Client: The target is a protein from Bacillota annotated as a multidrug transporter, possibly just one domain of it. Its site combines a helical face with the N-terminal segment, and the binder is a nanobody.

Target sequence: MQERGFTEKDWKLFRSKIADWQETYMDRLNKEYIELLSGEENPSDKFWSLEERIKKDKKKTGVRAEMSRSNLIYNIISLMNEGAICFEDLEEFSDQLKETVRLFIGR

Starting nanobody: QVQLVESGGGLVQPGGSLRLSCAASGFPPGEFEKYLNGWFRQAPGQGLEAVAAIFGDGGLIYYADSVKGRFTISRDNSKNTLYLQMNSLRAEDTAVYYCAAIRFFYDSSGEPRSYWGQGTLVTVSS

Predicted complex (target, then binder):
Amino acid sequence: MQERGFTEKDWKLFRSKIADWQETYMDRLNKEYIELLSGEENPSDKFWSLEERIKKDKKKTGVRAEMSRSNLIYNIISLMNEGAICFEDLEEFSDQLKETVRLFIGR
Amino acid sequence: QVQLVESGGGLVQPGGSLRLSCAASGFPPGEFEKYLNGWFRQAPGQGLEAVAAIFGDGGLIYYADSVKGRFTISRDNSKNTLYLQMNSLRAEDTAVYYCAAIRFFYDSSGEPRSYWGQGTLVTVSS
């Protein structure tokens, strides 16, 4: 079977894509932070709300991923749940990986 | 021969609890926990969906949003057994629950492997 290679291919593909996915996601987060800071609330409330948002967001896979083969499926599911990627971003991945991911996203 | 066998399903009232077990046999020592070990469910007329999973021997855990805070997944590696503690059950939890062991990781023997149990019915009804 060729599927040994596809598992390693999926891992290599993830490694090649994760940096761009995280940059795009963090660009979106930065725009949300700007919108938060531009709001009508008191300056001190905005400051501490931003600190709380960053504290939460820096734990997200779209900001910081643990890079191991055993975490591949977990990382992909987390990125999708966070809205950092969508199913179309998995186009080049193996059918087996895509079918497994579908079980976790309900599609 | 690898085999997964679920038990612990049944009829329960809303708000009740059940504990599902999945006994795994036929895995070489130390191999069961290298798989994604998960509980999946299928309600009548619906697709199969993930409920909870443990990812590998390092133990990263996933829960579906619909079950967070109510369900707890655990694994006893010495017994090759996966558990799902289901508390505060609701009618919408009614489904056939399946245990699965899924491997996508490269190894020298190389095949992706997916093993599924027969399923156990959970009915939540008055």
């Amino acid at each position: 079977m060729q599927e040994r290679g596809f598992t390693e291919k999926d891992w290599k593909l993830f490694r090649s894509k994760i940096a761009d996915w995280q940059e795009t996601y963090m660009d979106r987060l930065n725009k949300e932070y700007i919108e938060l800071l531009s709001g009508e609330e008191n300056p001190s409330d905005k400051f501490w709300s931003l600190e709380e948002r960053i504290k939460k967001d820096k734990k997200k896979t779209g900001v910081r991923a643990e890079m191991s083969r055993s975490n591949l499926i977990y990382n992909i599911i987390s990125l999708m749940n966070e809205g950092a990627i969508c199913f179309e971003d998995l186009e080049e991945f193996s059918d087996q990986l895509k079918e497994t991911v579908r079980l976790f996203i309900g599609r | 021969q690898v085999q997964l066998v679920e038990s612990g399903g049944g009829l329960v009232q809303p708000g009740g609890s059940l504990r599902l077990s999945c006994a795994a046999s036929g895995f070489p020592p130390g191999e069961f926990e290298k798989y994604l070990n998960g509980w999946f469910r299928q309600a009548p007329g619906q697709g199969l969906e993930a409920v909870a999973a443990i990812f590998g021997d390092g133990g990263l855990i996933y829960y579906a949003d619909s079950v967070k805070g109510r369900f707890t997944i655990s694994r006893d590696n010495s017994k090759n057994t996966l558990y799902l503690q289901m508390n505060s059950l609701r009618a919408e939890d009614t489904a056939v629950y399946y245990c699965a062991a899924i491997r996508f990781f490269y190894d020298s023997s190389g095949e992706p492997r997916s093993y599924w149990g027969q399923g156990t019915l959970v009915t939540v009804s008055s």

Consultant: All structures and binding changes here are computed, not measured. Numbering is sequential along each chain, without an antibody scheme. Initially, the binder's framework, CDR1 and CDR2 gather around target Leu103 and Phe104, while CDR3 reaches target Phe6. Each round is compared with the incumbent, the best design so far.

Client: CDR3's Gly110 grazes target Glu3 and Arg4. Does Gly110Ser bring stronger binding?

Consultant: No, predicted binding matches the start, which stays. The pose shifts and serine finds no steady partner, so its hydroxyl seems to add nothing.

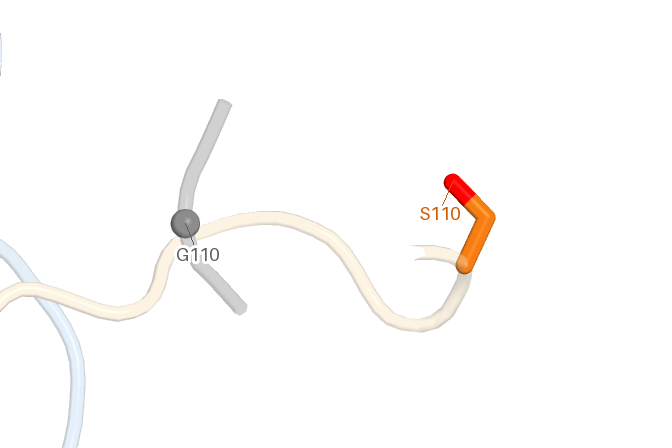
Gly110Ser, with the old residue gray and the new orange; target residues, blue elsewhere, are too distant to draw. Throughout, dashed lines are the polar contacts of just the one model drawn; the discussion ignores those that don't recur across predictions.

Client: In CDR2, Asp57 has no steady contact, and Leu60 rests against target Asn71 and Tyr74. How does Asp57Pro/Leu60Pro stack up?

Consultant: Ahead in predicted binding, making it the incumbent. Pro60 keeps target Tyr74, and Pro57 stays unengaged. In a shifted pose, binder Phe104 and Tyr106 gain backbone hydrogen bonds with target Phe6. Proline may stiffen CDR2 helpfully, but this round cannot separate the two mutations.

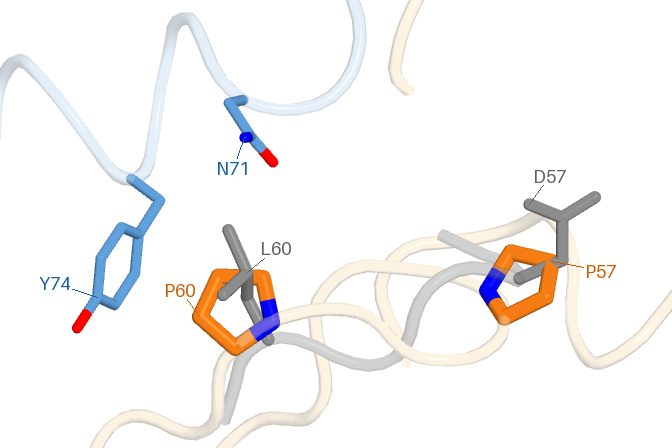
Asp57Pro/Leu60Pro, with target Asn71 and Tyr74.

Client: CDR2's Phe55 sits against target Ile73, Tyr74 and Phe104, while binder Ile61 brushes that tyrosine. Is binding enhanced by Phe55Tyr/Ile61Val?

Consultant: No, it is predicted to be greatly diminished, and no reliable pose emerges. A hydroxyl may be hard to bury in that hydrophobic patch, though the valine could share the blame.

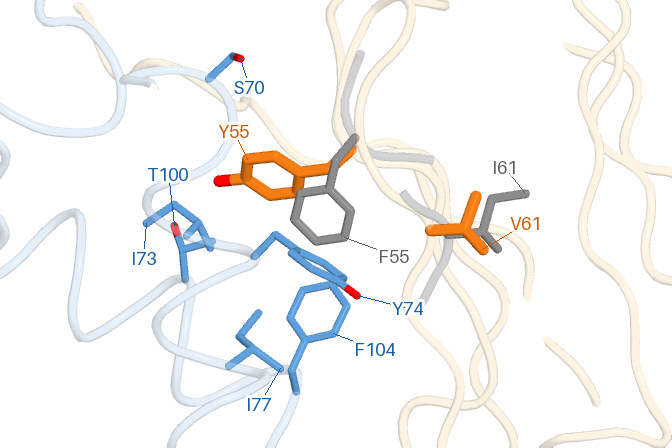
Phe55Tyr/Ile61Val, with target Ile73, Tyr74, Ile77 and Phe104.

Client: CDR3's Phe105 contacts target Phe6 and Glu8. With Phe105Arg, would the complex be more or less stable?

Consultant: Less stable, as modelled. Arginine only skims target Arg4, Gly5 and Phe6. A flexible, charged chain probably cannot replace the ring's packing.

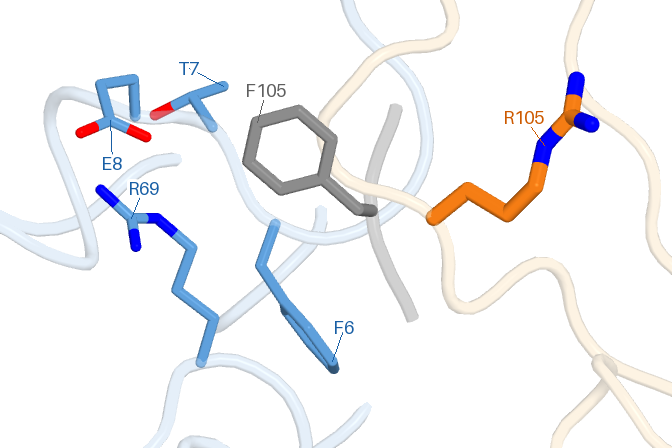
Phe105Arg, with target Phe6, Thr7, Glu8 and Arg69.

Client: CDR1's Leu36 and CDR2's Tyr62 both touch target Phe104, while CDR3's Tyr106 hydrogen-bonds to target Glu3 and Phe6. Is Leu36Val/Tyr62Glu/Tyr106His expected to enhance or reduce affinity?

Consultant: Expected to reduce it sharply, with no dependable pose. Glutamate's charge beside a hydrophobic surface is a plausible cause, but no mutation is isolated.

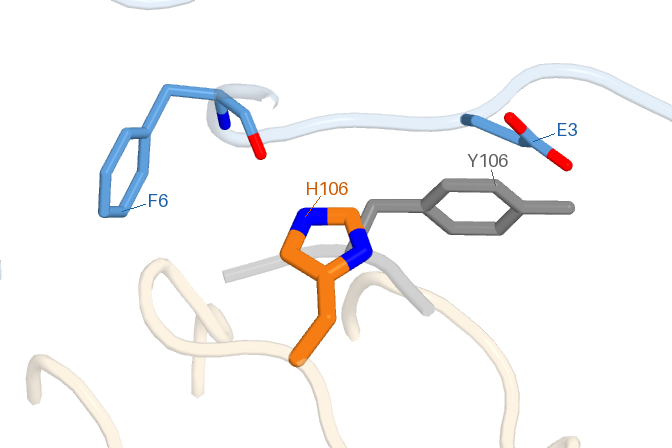
Tyr106His laid onto the earlier pose, with target Glu3 and Phe6.

Client: In CDR3, Arg103 grazes target Arg4 and Gly5, and Arg113 leans on target Glu3 and Arg4. Say we introduce Arg103Lys/Arg113Lys: gain, loss or no real change?

Consultant: No real change is predicted. Neither lysine holds a steady contact, suggesting that the arginine contacts contribute little.

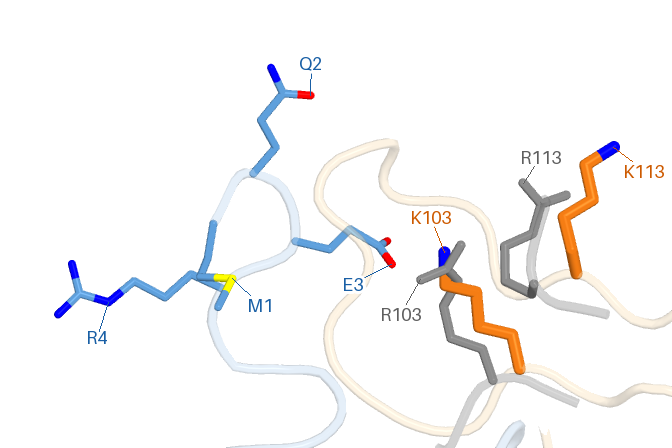
Arg103Lys/Arg113Lys, with target Met1 through Arg4.

Client: Binder Pro60 lies against target Tyr74. Does Pro60Tyr bring stronger binding than the incumbent's?

Consultant: No, predicted binding weakens. Tyrosine touches target Asn71 and Tyr74 and hydrogen-bonds to target Glu66, but CDR3 loses both backbone bonds to target Phe6. That distant loss may outweigh the local gains.

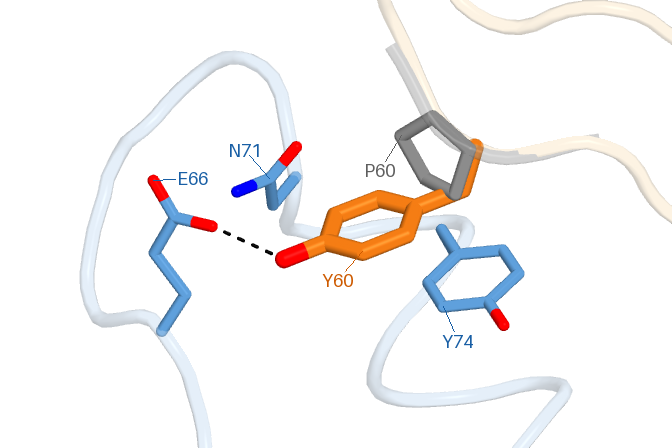
Pro60Tyr, with target Glu66, Asn71 and Tyr74.

Client: Binder Tyr106 bonds to target Glu3 and the backbone of target Phe6. How does Tyr106Ser compare?

Consultant: Roughly level in the predictions, so tyrosine stays. Serine merely brushes target Phe6, and the backbone bonds there disappear. The contacts don't explain why this costs so little.

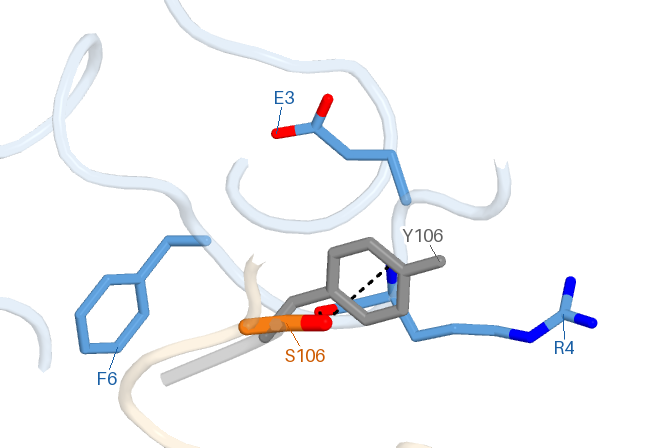
Tyr106Ser, with target Glu3, Arg4 and Phe6.

Client: Binder Phe55 occupies its hydrophobic patch, CDR3's Ile102 skims target Arg4 and Leu103, and binder Arg113 meets target Glu3 and Arg4. Does Phe55Asn/Ile102Trp/Arg113Asn enhance binding?

Consultant: No, computed binding falls steeply, leaving no trustworthy pose. Polar asparagine may leave the patch poorly covered, or tryptophan may crowd the interface.

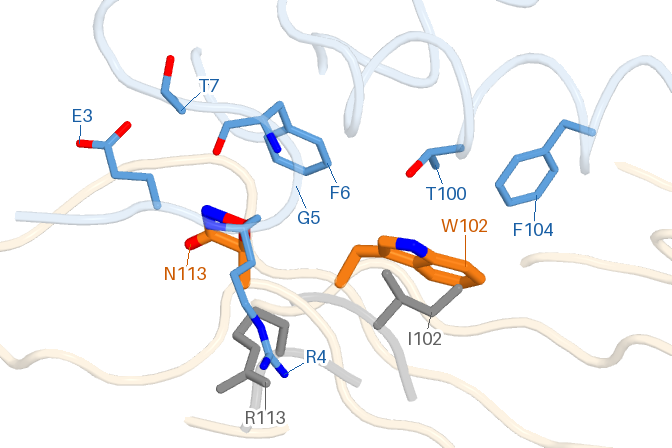
Ile102Trp and Arg113Asn, with target Glu3 through Thr7, Thr100 and Phe104.

Client: Phe55Met alone replaces the binder's ring against target Ile73, Tyr74 and Phe104. Would the complex be more or less stable?

Consultant: Less stable, by prediction. Methionine reaches the same residues, but the pose moves and CDR3's backbone bonds to target Phe6 vanish. The rigid ring may position the binder better than a flexible chain.

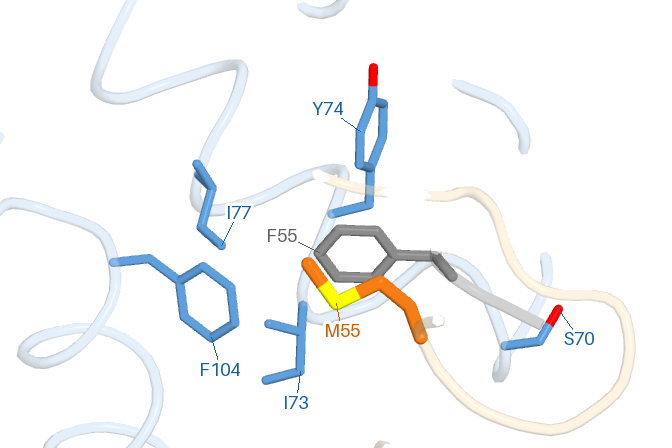
Phe55Met, with target Ile73, Tyr74, Ile77 and Phe104.

Client: At that same patch, should Phe55Ile raise or lower affinity?

Consultant: It is expected to lower it greatly, and the binder cannot be placed with confidence. Isoleucine is hydrophobic but shorter and branched near the backbone, so shape appears to matter too.

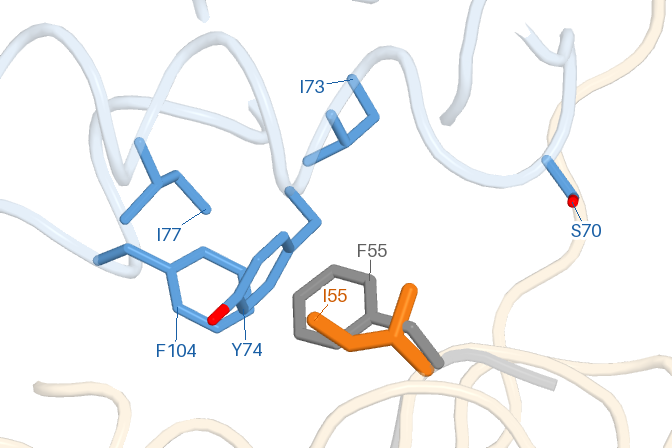
Phe55Ile laid onto the earlier pose, with target Ile73, Tyr74, Ile77 and Phe104.

Client: In CDR3, Arg103 grazes target Arg4 and Gly5, the binder's own Phe104 contacts target Phe6 and Ser70, and its Glu111 has no steady partner. Say we introduce Arg103Pro/Phe104Leu/Glu111Leu: gain, loss or neither?

Consultant: A large predicted gain, giving a new incumbent. Yet Pro103 and Leu104 touch the target only lightly, and Leu111 stays unengaged. The pose shifts, with binder Phe55 reaching target Ile77 and binder Tyr106 bonding to the backbone of target Gly5. A reshaped loop, or less positive charge near target Arg4, might be responsible, but no single mutation can be credited.

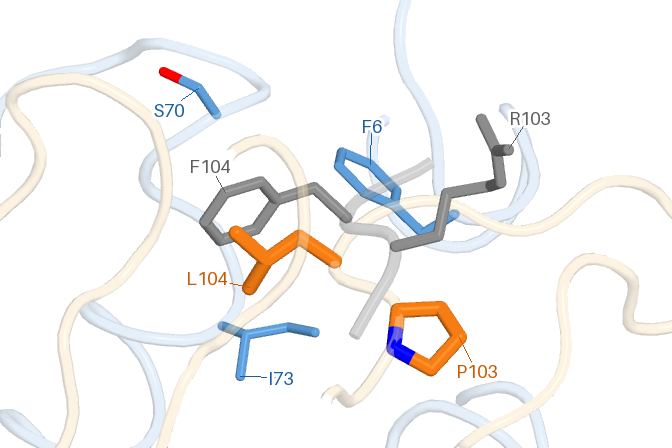
Arg103Pro and Phe104Leu, with target Phe6, Ser70 and Ile73.

Client: Binder Pro57 has no steady contact. Does reverting it with Pro57Asp strengthen binding?

Consultant: No, modelled binding matches the incumbent, so proline remains. Aspartate is equally unengaged, which suggests that Leu60Pro matters more in the earlier pair.

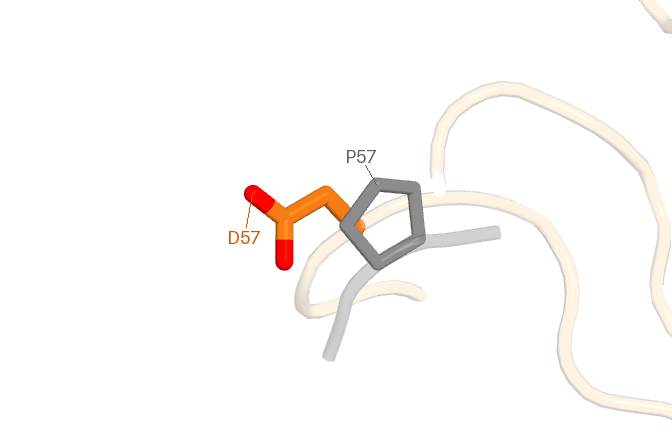
Pro57Asp, with no target residue near enough to draw.

Client: Binder Leu36 touches target Phe104, and binder Tyr106 now engages target Gly5, Phe6 and Gln96. How does Leu36Phe/Tyr106Arg stack up?

Consultant: Behind in predicted binding. Phe36 adds target Thr100 and Arg106 forms a salt bridge with target Glu3, but binder Phe55 loses target Ile77. A salt bridge to a terminal loop may not repay disturbed hydrophobic packing, though either mutation could be the cause.

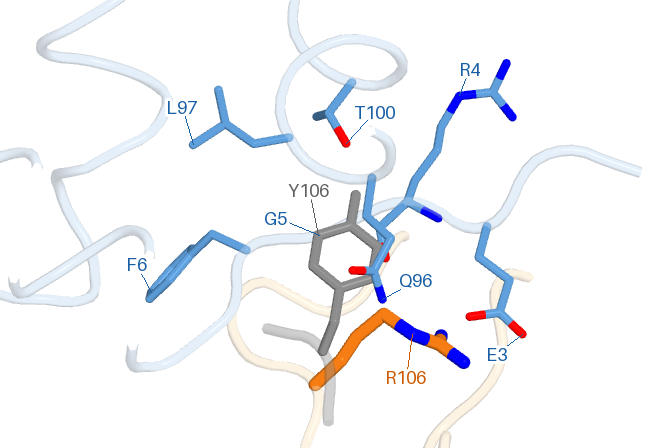
Tyr106Arg, with target Glu3 through Phe6 and Gln96.

Client: Binder Tyr62 rests on target Phe104. Is binding enhanced by Tyr62Ser?

Consultant: No, it is predicted to diminish. Serine makes no lasting contact and the pose shifts. It is probably too short to reach the target's ring.

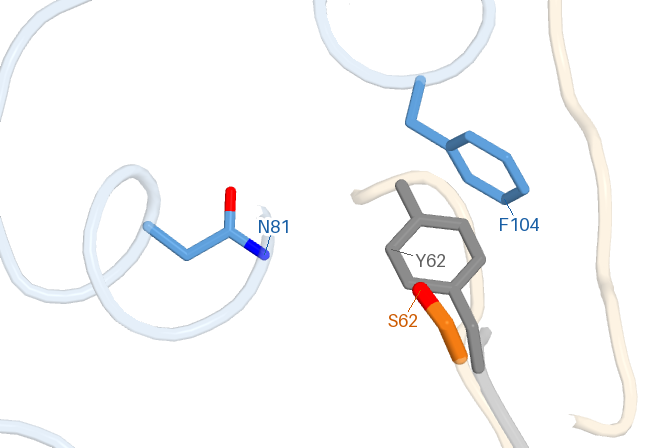
Tyr62Ser, with target Asn81 and Phe104.

Client: Binder Tyr106 lies against target Phe6 and Gln96 and bonds to the target backbone at Gly5 and Gln96. Would Tyr106Asn make the complex more or less stable?

Consultant: More stable in the model, and it becomes the incumbent. Asn106 hydrogen-bonds to the backbone of target Arg4, while its own backbone bonds to target Phe6 and Gln96. Binder Ile102 and Pro103 also settle against target Arg4. A compact amide may let the loop fit more closely, with a reach that serine lacks, although the serine variant has a different CDR3 around it.

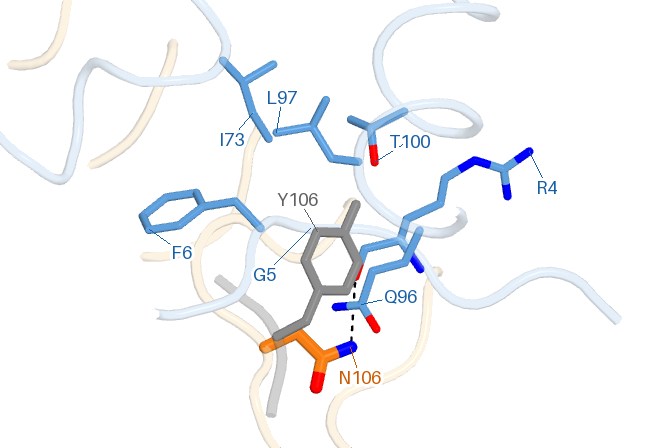
Tyr106Asn, with target Arg4, Gly5, Phe6 and Gln96.

Client: Binder Tyr62 now contacts target Ile77 and Phe104, and binder Asn106 holds those hydrogen bonds. Is Tyr62Lys/Asn106Phe expected to enhance or reduce affinity?

Consultant: Expected to reduce it greatly. Lys62 touches target Tyr74 and Ile77 but misses target Phe104. Phe106 lies against target Phe6, Thr7 and Gln96, trading asparagine's bonds for a backbone bond to that threonine. Both mutations plausibly contribute.

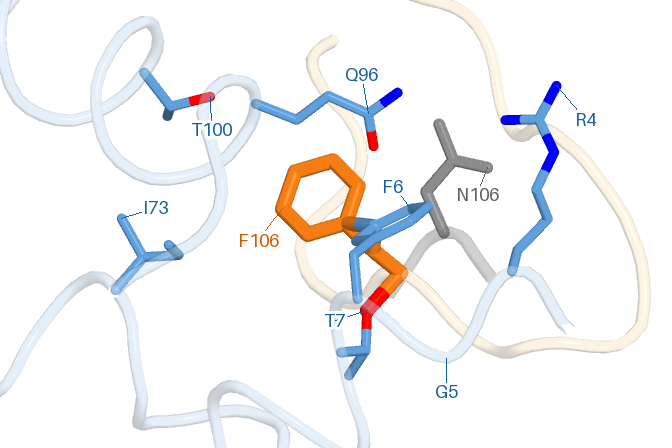
Asn106Phe, with target Arg4 through Thr7 and Gln96.

Client: Which design comes out best overall?

Consultant: The one carrying Asp57Pro/Leu60Pro/Arg103Pro/Phe104Leu/Tyr106Asn/Glu111Leu. It is predicted to bind far better than the start, with a confidently modelled interface.

Final sequence: QVQLVESGGGLVQPGGSLRLSCAASGFPPGEFEKYLNGWFRQAPGQGLEAVAAIFGPGGPIYYADSVKGRFTISRDNSKNTLYLQMNSLRAEDTAVYYCAAIPLFNDSSGLPRSYWGQGTLVTVSS

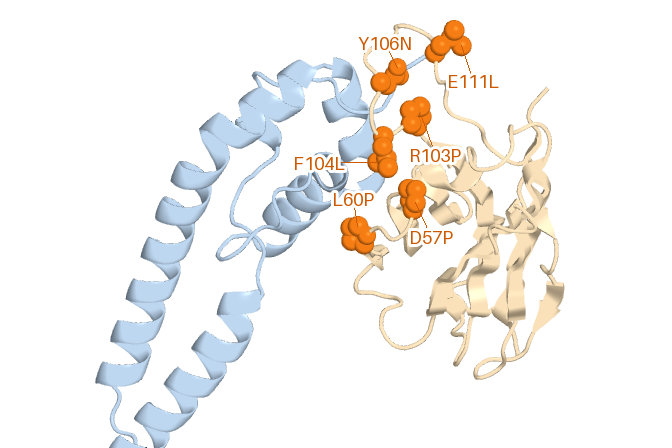
The final complex, with the target pale blue, the binder pale orange and side chains that differ from the start as orange spheres.

Client: What does this target want from a binder?

Consultant: The predictions favor hydrophobic cover over target Ile73, Tyr74, Ile77, Leu103 and Phe104. On the binder, that means phenylalanine at 55 and tyrosine at 62, supported by Leu36, Phe40 and Trp116, with a compact proline at 60. Along the target's N-terminal segment, they favor a CDR3 that pairs backbone to backbone, with an aromatic ring at 105 and a small amide at 106. Binder Pro103, Leu104 and Leu111 are favored only as a set.

They argue against replacing binder Phe55 even with methionine or isoleucine, and against a short or probably a charged residue at 62, tyrosine at 60 or arginine at 105. The mutations at binder 57 and 110 matter little. Extra local contacts can accompany weaker predicted binding, so judge each mutation by how both CDR2 and CDR3 sit afterward.